User: The target is the PB1 domain of human neutrophil cytosol factor 2, and the binder is an antibody Fv.

Target: PYTLKVHYKYTVVMKTQPGLPYSQVRDMVSKKLELRLEHTKLSYRPRDSNELVPLSEDSMKDAWGQVKNYCLTLWCENT

Starting design: VH: QVQLVQSGAEVKKPGASVKVSCKAFGYTFTISFIHWVRQAPGQGLEWVGWIRPYIGRTNYAQKFQGRVTMTRDTSISTAYMELSRLRSDDTAVYYCARPKDGIPGMDIWGQGTMVTVSS VL: DIQMTQSPSSVSASVGDRVTIACRASESVEIDVNWYQQRPGKAPQLLIYADDNLLSGVPSRFSGSGSGTDFTLTINSLQPEDFATYYCQQSIGQKFTFGGGTKLEIK

Predicted complex (target, then binder):
Amino acid sequence: PYTLKVHYKYTVVMKTQPGLPYSQVRDMVSKKLELRLEHTKLSYRPRDSNELVPLSEDSMKDAWGQVKNYCLTLWCENT
Amino acid sequence: QVQLVQSGAEVKKPGASVKVSCKAFGYTFTISFIHWVRQAPGQGLEWVGWIRPYIGRTNYAQKFQGRVTMTRDTSISTAYMELSRLRSDDTAVYYCARPKDGIPGMDIWGQGTMVTVSS
Amino acid sequence: DIQMTQSPSSVSASVGDRVTIACRASESVEIDVNWYQQRPGKAPQLLIYADDNLLSGVPSRFSGSGSGTDFTLTINSLQPEDFATYYCQQSIGQKFTFGGGTKLEIK
Repeated sequence: PYTLKVHYKYTVVMKTQPGLPYSQVRDMVSKKLELRLEHTKLSYRPRDSNELVPLSEDSMKDAWGQVKNYCLTLWCENT
Repeated sequence: QVQLVQSGAEVKKPGASVKVSCKAFGYTFTISFIHWVRQAPGQGLEWVGWIRPYIGRTNYAQKFQGRVTMTRDTSISTAYMELSRLRSDDTAVYYCARPKDGIPGMDIWGQGTMVTVSS
Repeated sequence: DIQMTQSPSSVSASVGDRVTIACRASESVEIDVNWYQQRPGKAPQLLIYADDNLLSGVPSRFSGSGSGTDFTLTINSLQPEDFATYYCQQSIGQKFTFGGGTKLEIK
């Protein structure tokens, strides 16, 4: 089983499956954090990088490629 | 310049209550949680709870459930922690702290408020 | 609620030594651990969040690792400013339990 972990001002974890589209991932995160995401930014970290990369429809496939130990980690920040 | 500034030291008798304040500067108070953490002299850190200032939702450590109340006044960017039915082992420095966005730890800390409970 | 057991409770070490501090959670699965440094008379400072993410400005001699129930903080080549007390903290869900602390003292 796969999990989605999101760092905001606290960390939440939820069940997921790899390959879900960006819009569905955003919906899952919004529900779990009880946030409207219009004023937030989601990001992921590519392997071997200290830099966060924005999560988008275009980057979602690369983000799923960063799964480690059956977990995709995202960061949520207010804009 | 983000800063949390706490009220001054308190001396209380057993059975009394104490209310510690934590005023936020340099950021929009309502966007971040405020945690409360205490530390008895010579002892470790103990998480008391947090408050989400925007909606006032709280979450307390089981040990403090029923004795602690966390509130806030958003008009003056201030969080409060009240601990009731004080006993000598509540003697501690009480800190408020907040996380930054995307960092789930407590990055910004207040200076601490010493609460002494003695008979 | 998850209990965090930290060991050792104190360590004596010399400048230049490598030190490892351990933290164990009472329950497995989906635990993230933060690490804090507290110098005498000061508020704690966050060093590492979510096991191995160093905050900006934290020296690279600090590193964190772990999974499941077992987590470590490692300090390579101790410096004089590293003599302090270190705390682990679980932050999954909405509860934030601290370990008992490890005091790192000069030998």

How does this design sit on the target?

Reply: Every structure and effect described here is computed by a predictive model, not measured. Numbering runs sequentially along each chain, and binder residues are marked VH or VL.

The Fv gathers around the target's loop of Tyr8, Lys9 and Tyr10. In CDR-H3, VH Gly102 and Ile103 form backbone hydrogen bonds with target Tyr8, VH Asp101 makes a salt bridge with target Lys9, and VH Pro104 rests against target His7 and Tyr10. VL Gly93 pairs with the backbone of target Thr11 on the adjoining strand. Salt bridges also join VL Asp32 to target Lys5 and VH Arg57 to target Glu34.

Each mutant is compared with the parent sequence, meaning the best design so far.

User: What does VH Gly102Met do?

Reply: It is predicted to bind better and is carried forward. The backbone bond to target Tyr8 stays, and where glycine offers no side chain, methionine reaches target Leu52, Trp75, Cys76 and Glu77. Its flexible, nonpolar chain probably helps by covering this partly hydrophobic patch.

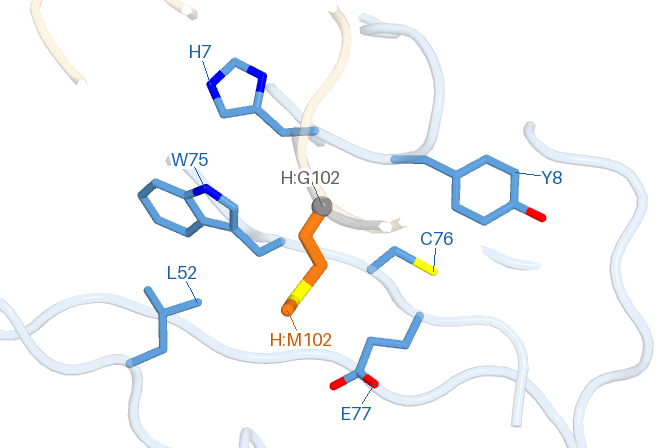
VH Gly102Met, with the old residue gray, the new side chain orange and target residues, including Tyr8, Trp75 and Glu77, blue. Only one of the repeated predictions is pictured each time, with dashes for its possible hydrogen bonds; the text counts only contacts that most of the models share.

User: What about VH Arg52Lys with VH Met102Val?

Reply: Predicted binding is far worse, so the parent sequence stays. There, VH Arg52 in CDR-H2 pairs with target Glu34, and the methionine covers the patch around target Trp75. Shorter replacements might reach neither, but the mutant cannot be placed reliably, and neither edit can be singled out.

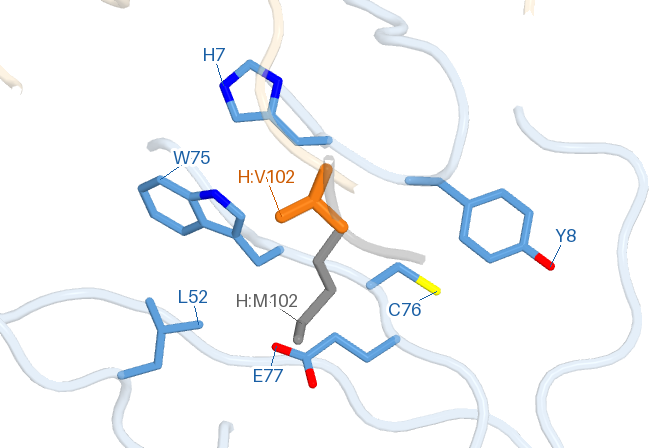
VH Met102Val beside target Tyr8, Leu52, Trp75 and Glu77.

User: And VH Ile31Arg with VL Ile92Leu?

Reply: This mutant is predicted to bind better and becomes the parent sequence. In CDR-H1, isoleucine only grazes target Lys9, whereas arginine hydrogen-bonds to it through the main chain and also reaches the backbone of target Asn78. In CDR-L3, leucine keeps the contact with target Thr11 and adds Val13. Either the polar reach or the extra nonpolar packing could be responsible.

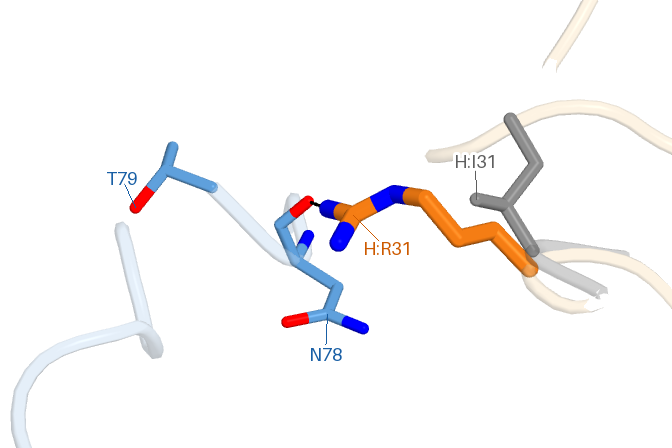
VH Ile31Arg with target Asn78 and Thr79.

User: How do VL Glu30Leu and VL Gly93Asp fare?

Reply: Predicted binding is about the same, and the pair is not adopted. In CDR-L1, leucine still touches target Thr3 but loses glutamate's hydrogen bond to it, while its backbone bonds to target Lys5. The aspartate preserves glycine's backbone pairing with target Thr11.

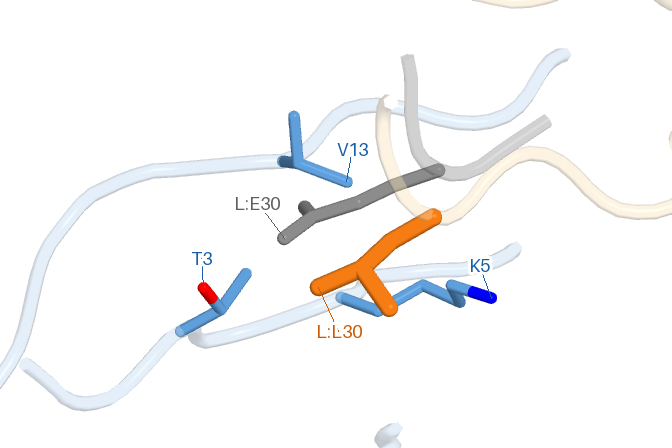
VL Glu30Leu near target Thr3, Lys5 and Val13.

User: What happens with VH Arg31Ser, VH Phe33Tyr and VL Asn53Asp?

Reply: They are predicted to bind far worse and are dropped. In the parent sequence, the arginine bonds to target Lys9 and Asn78, the phenylalanine lies against target Tyr10, and the CDR-L2 asparagine bonds to target Arg45. The mutant's placement is too uncertain to show which change matters.

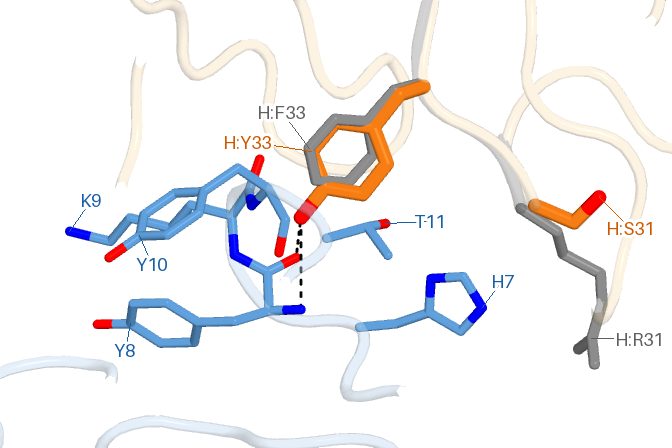
VH Phe33Tyr and Arg31Ser near target Lys9 and Tyr10, with the old binder overlaid on the new pose.

User: And VH Pro99Asp with VH Met102Arg?

Reply: The pair is predicted to bind worse, so neither is kept. Aspartate touches target Lys9 much as proline does. Arginine gains a salt bridge with target Glu77, but loses the packing against target Cys76 and brings its positive charge near target Lys41. VH Asp101 also ends up near target Glu77, so repulsion may outweigh the new attraction.

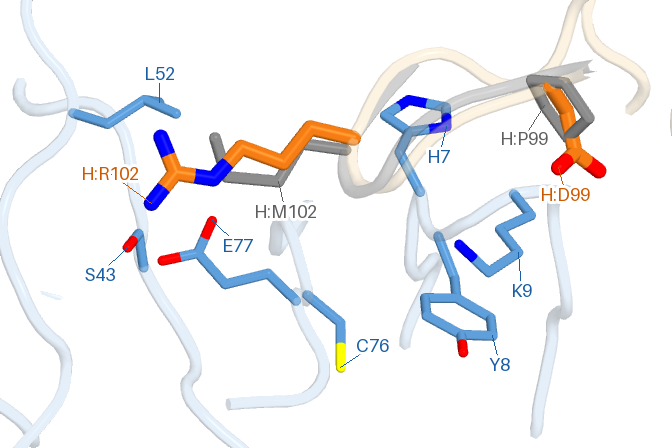
VH Met102Arg and Pro99Asp with target Tyr8, Lys9, Leu52 and Glu77.

User: What comes of VH Asp101Gln with VH Met102Ile?

Reply: Binding is expected to be far worse, and the parent sequence stands. No dependable pose emerges to explain it. Neutral glutamine cannot reproduce aspartate's salt bridge with target Lys9, and branched isoleucine may fit poorly where methionine meets target Trp75, but both ideas are inferences.

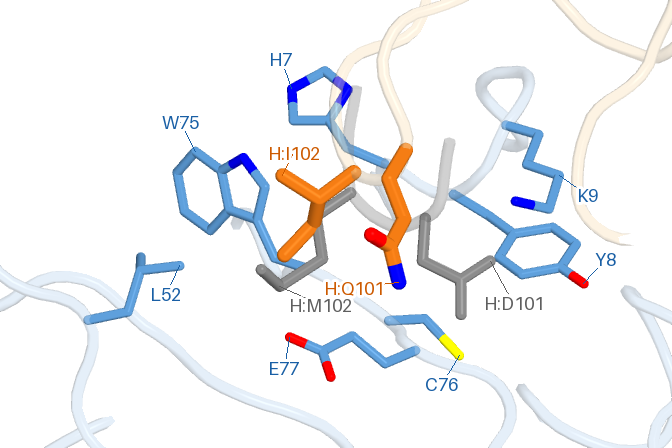
VH Met102Ile and Asp101Gln beside target Tyr8, Lys9, Trp75 and Glu77.

User: How about VH Pro99Asn, VH Met102Lys and VL Phe96Val?

Reply: Together they leave predicted binding essentially unchanged and are not retained. Asparagine adds a hydrogen bond to the backbone of target Lys9. Lysine lies along target Trp75, as methionine does, and forms a salt bridge with target Glu77. Valine gives up phenylalanine's faint contact with target Lys9 and Tyr10, and VH Arg52 loses its salt bridge. Gains and losses may cancel.

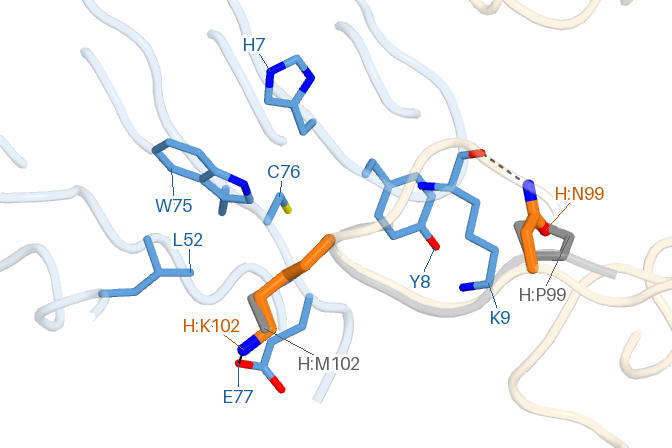
VH Met102Lys and Pro99Asn with target Lys9, Trp75, Cys76 and Glu77.

User: What do VH Tyr54Glu, VH Met106Leu and VL Gly93Asp do?

Reply: This mutant is predicted to bind slightly better, and all three go forward. Neither VH position has a consistent target contact before or after, and VL Asp93 keeps the backbone bond to target Thr11. Elsewhere, VL Asp32 gains a hydrogen bond to target His7 while VL Glu30 loses its bond to target Thr3. The contacts do not clearly explain the small gain.

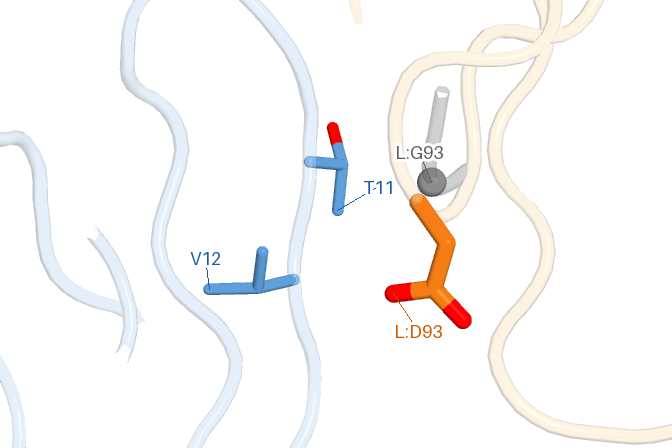
VL Gly93Asp next to target Thr11 and Val12.

User: And VL Ile31Glu alone?

Reply: Modelled binding is worse, so isoleucine stays. This CDR-L1 position goes from brushing target Lys5 to brushing target Thr11, and neighbouring VL Asp32 loses its bond to target His7. A negative charge with no partner, placed between two acidic residues, may unsettle the loop.

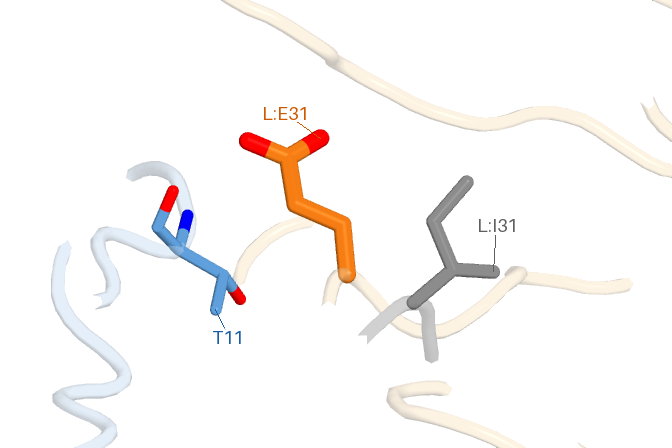
VL Ile31Glu with target Thr11.

User: What does VH Met102Gly do in this background?

Reply: The reversion is predicted to bind worse, and methionine remains. Glycine keeps the backbone bonds to target Tyr8 and Cys76 but loses the packing against target Trp75 and Glu77. That suggests the side chain itself contributes.

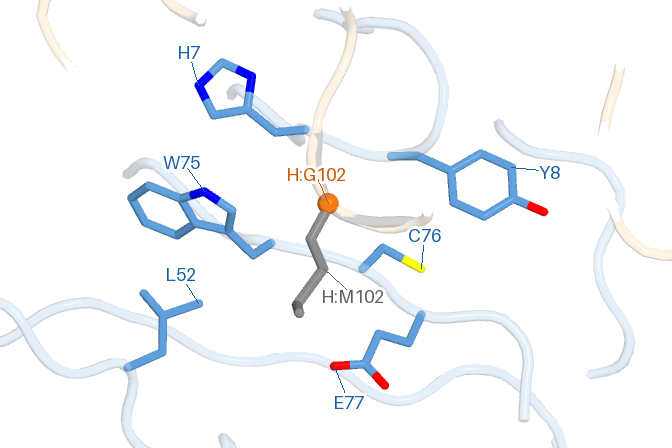
VH Met102Gly near target Tyr8, Trp75, Cys76 and Glu77.

User: What about VH Pro99Thr?

Reply: Threonine is predicted to bind better and joins the parent sequence. It keeps proline's contact with target Lys9 and adds a hydrogen bond to that residue's backbone, which proline cannot donate. This apparently outweighs the contacts lost by VH Arg31, Ser32 and Arg52. Asparagine makes a similar bond in the earlier mutant, where accompanying edits may mask any benefit.

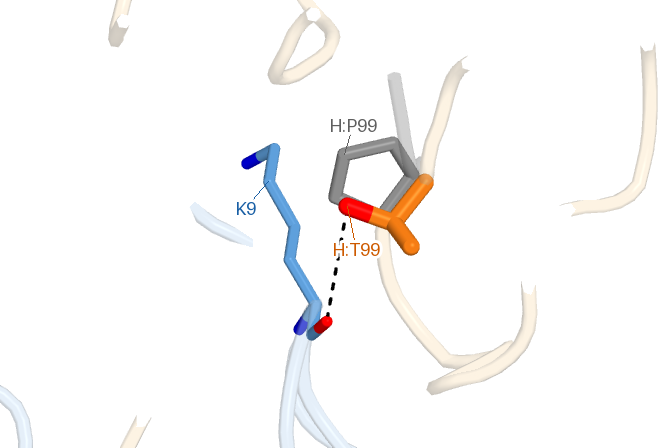
VH Pro99Thr beside target Lys9.

User: How does VH Arg57Lys fare?

Reply: It makes no appreciable difference to predicted binding, so the parent sequence is unchanged. Both side chains form the salt bridge from CDR-H2 to target Glu34, suggesting that either positive group serves.

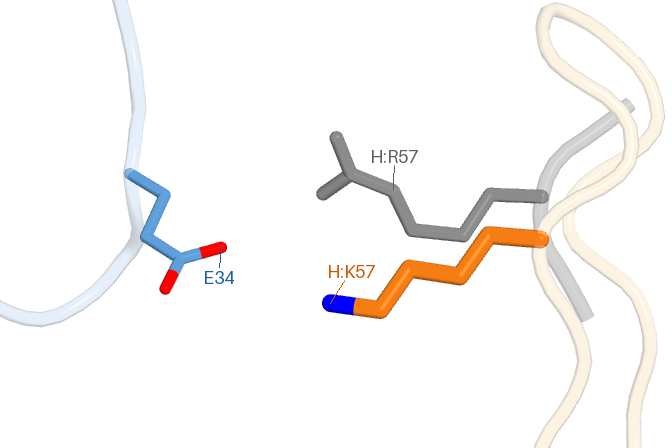
VH Arg57Lys with target Glu34.

User: And VH Pro104Ala with VL Gln94Ile?

Reply: This combination is predicted to bind worse and is set aside. Alanine retains proline's contact with target Tyr10 but not with His7. Isoleucine touches target Tyr10 as glutamine does, yet nearby VL Leu92 and Phe96 lose their packing on target Val13 and Tyr10, respectively. A looser fit is plausible, from either edit.

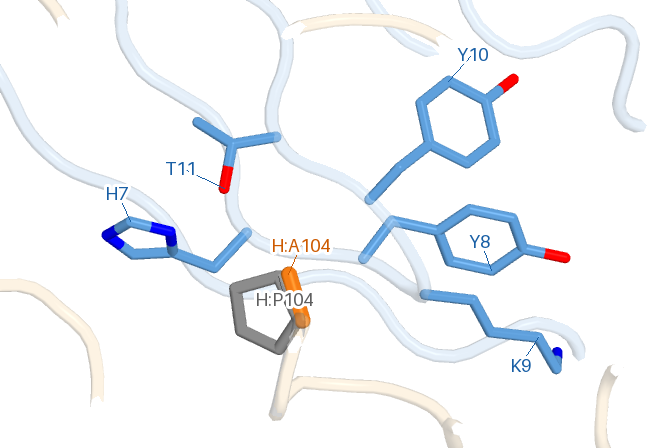
VH Pro104Ala with the target stretch from His7 to Thr11.

User: What happens with VL Ile31Asp, VL Asn53Tyr and VL Gln94Val?

Reply: The prediction is worse binding, and none is kept. Aspartate gains a salt bridge with target Lys5, but VL Asp32 loses its own, along with its bond to target His7. Tyrosine keeps the hydrogen bond to target Arg45 and adds packing there and on target Trp75, while valine largely withdraws from target Tyr10. The new salt bridge seems only to displace an existing one.

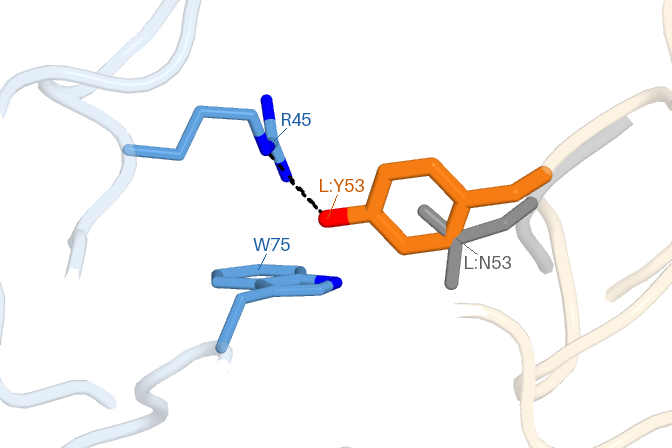
VL Asn53Tyr near target Arg45 and Trp75.

User: How about VH Lys100Glu with VH Pro104Tyr?

Reply: They are predicted to bind far worse and are discarded. In the parent sequence, lysine only skims target Tyr8 and Lys9, while proline sits against target His7 and Tyr10. A reversed charge or a bulky ring might distort CDR-H3, but the modelled arrangement is too doubtful to tell.

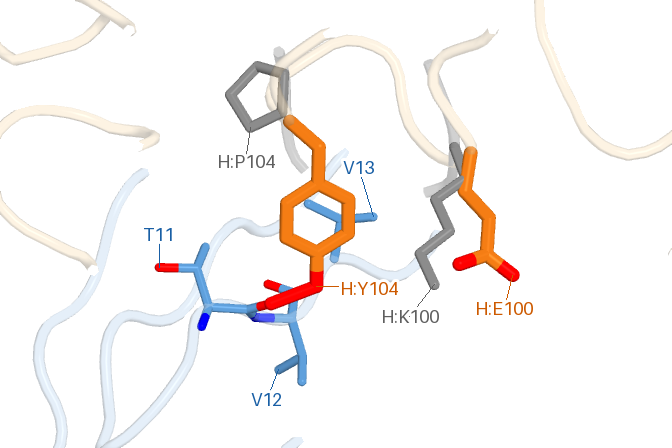
VH Pro104Tyr and Lys100Glu with target Thr11, Val12 and Val13, the old binder overlaid on the new pose.

User: And VH Ile103Tyr?

Reply: Predicted binding worsens, so isoleucine is retained. Either residue makes the backbone bond to target Tyr8, and the larger ring gains no contact of its own. VH Met102 gains contacts while VL Asp32 loses its packing against target Lys5, leaving the cause unclear.

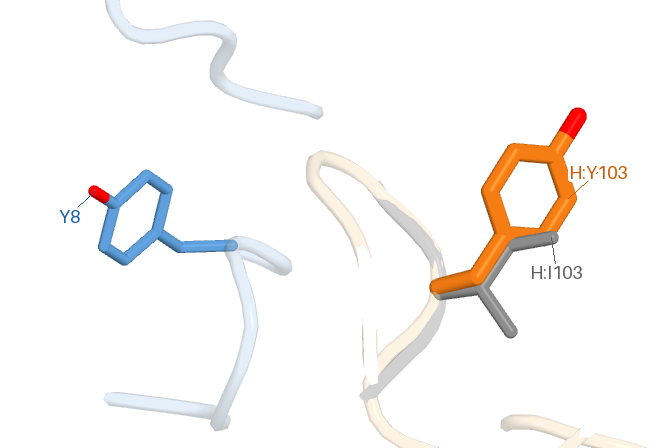
VH Ile103Tyr beside target Tyr8.

User: What do VH Arg57Lys and VL Gln94Gly do together?

Reply: The pair is predicted to bind better, and both are kept. Lysine preserves the salt bridge with target Glu34. Glycine gives up most of glutamine's contact with target Tyr10, but VL Ser91 now packs there and bonds to the target Thr11 backbone through its side chain instead of its main chain. VL Asp93 also gains a salt bridge with Lys32 on the target's helix. Since the lysine edit alone is neutral, glycine is the likely source of the gain, perhaps by letting CDR-L3 settle differently.

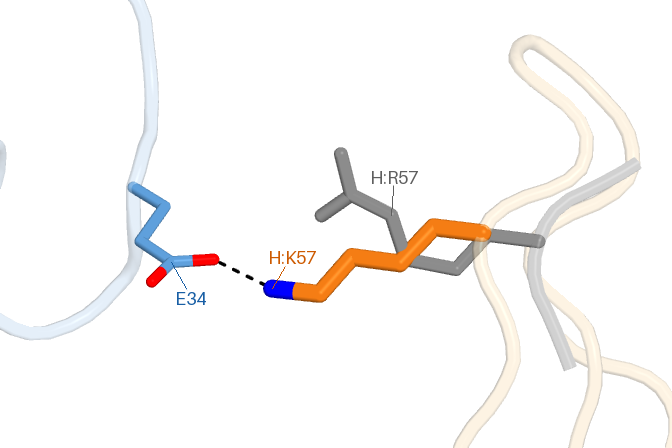
VH Arg57Lys next to target Glu34.

User: Which design is best overall?

Reply: That mutant is, and it is predicted to bind far better than the start, with a confidently modelled interface. It carries VH Ile31Arg, Tyr54Glu, Arg57Lys, Pro99Thr, Gly102Met and Met106Leu, plus VL Ile92Leu, Gly93Asp and Gln94Gly.

Final design: VH: QVQLVQSGAEVKKPGASVKVSCKAFGYTFTRSFIHWVRQAPGQGLEWVGWIRPEIGKTNYAQKFQGRVTMTRDTSISTAYMELSRLRSDDTAVYYCARTKDMIPGLDIWGQGTMVTVSS VL: DIQMTQSPSSVSASVGDRVTIACRASESVEIDVNWYQQRPGKAPQLLIYADDNLLSGVPSRFSGSGSGTDFTLTINSLQPEDFATYYCQQSLDGKFTFGGGTKLEIK

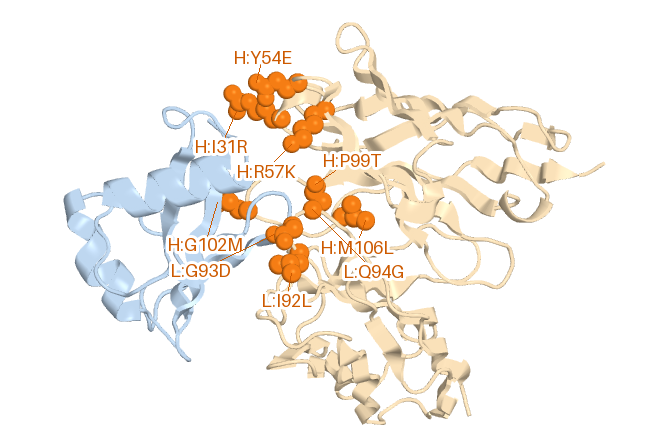
The whole final complex, with the target pale blue, the binder pale orange and side chains that differ from the start as orange spheres.

User: What does this target want from a binder?

Reply: The predictions favor a close grip on the target's loop from Tyr8 to Tyr10. Backbone bonds from VH 102 and 103 to target Tyr8, and from VL 93 to target Thr11, frame it. The clearest side-chain preferences are methionine at VH 102, long and flexible enough to cover target Trp75 and Glu77, and threonine at VH 99, a small hydrogen-bond donor for the target Lys9 backbone. Rings at VH Phe33, VH Pro104 and VL Phe96 surround target Tyr10, nonpolar VL Leu92 covers target Val12 and Val13, and glycine appears to suit VL 94.

The favored design also matches charges, with aspartates at VH 101, VL 32 and VL 93 facing target Lys9, Lys5 and Lys32, respectively, and a positive residue at VH 57 facing target Glu34.

The predictions disfavor glycine at VH 102, tyrosine at VH 103 and an extra acid at VL 31. With less certainty, because these edits come in combinations, they also argue against replacing VH Asp101 or Pro104, and against valine or isoleucine at VH 102 or VL 94.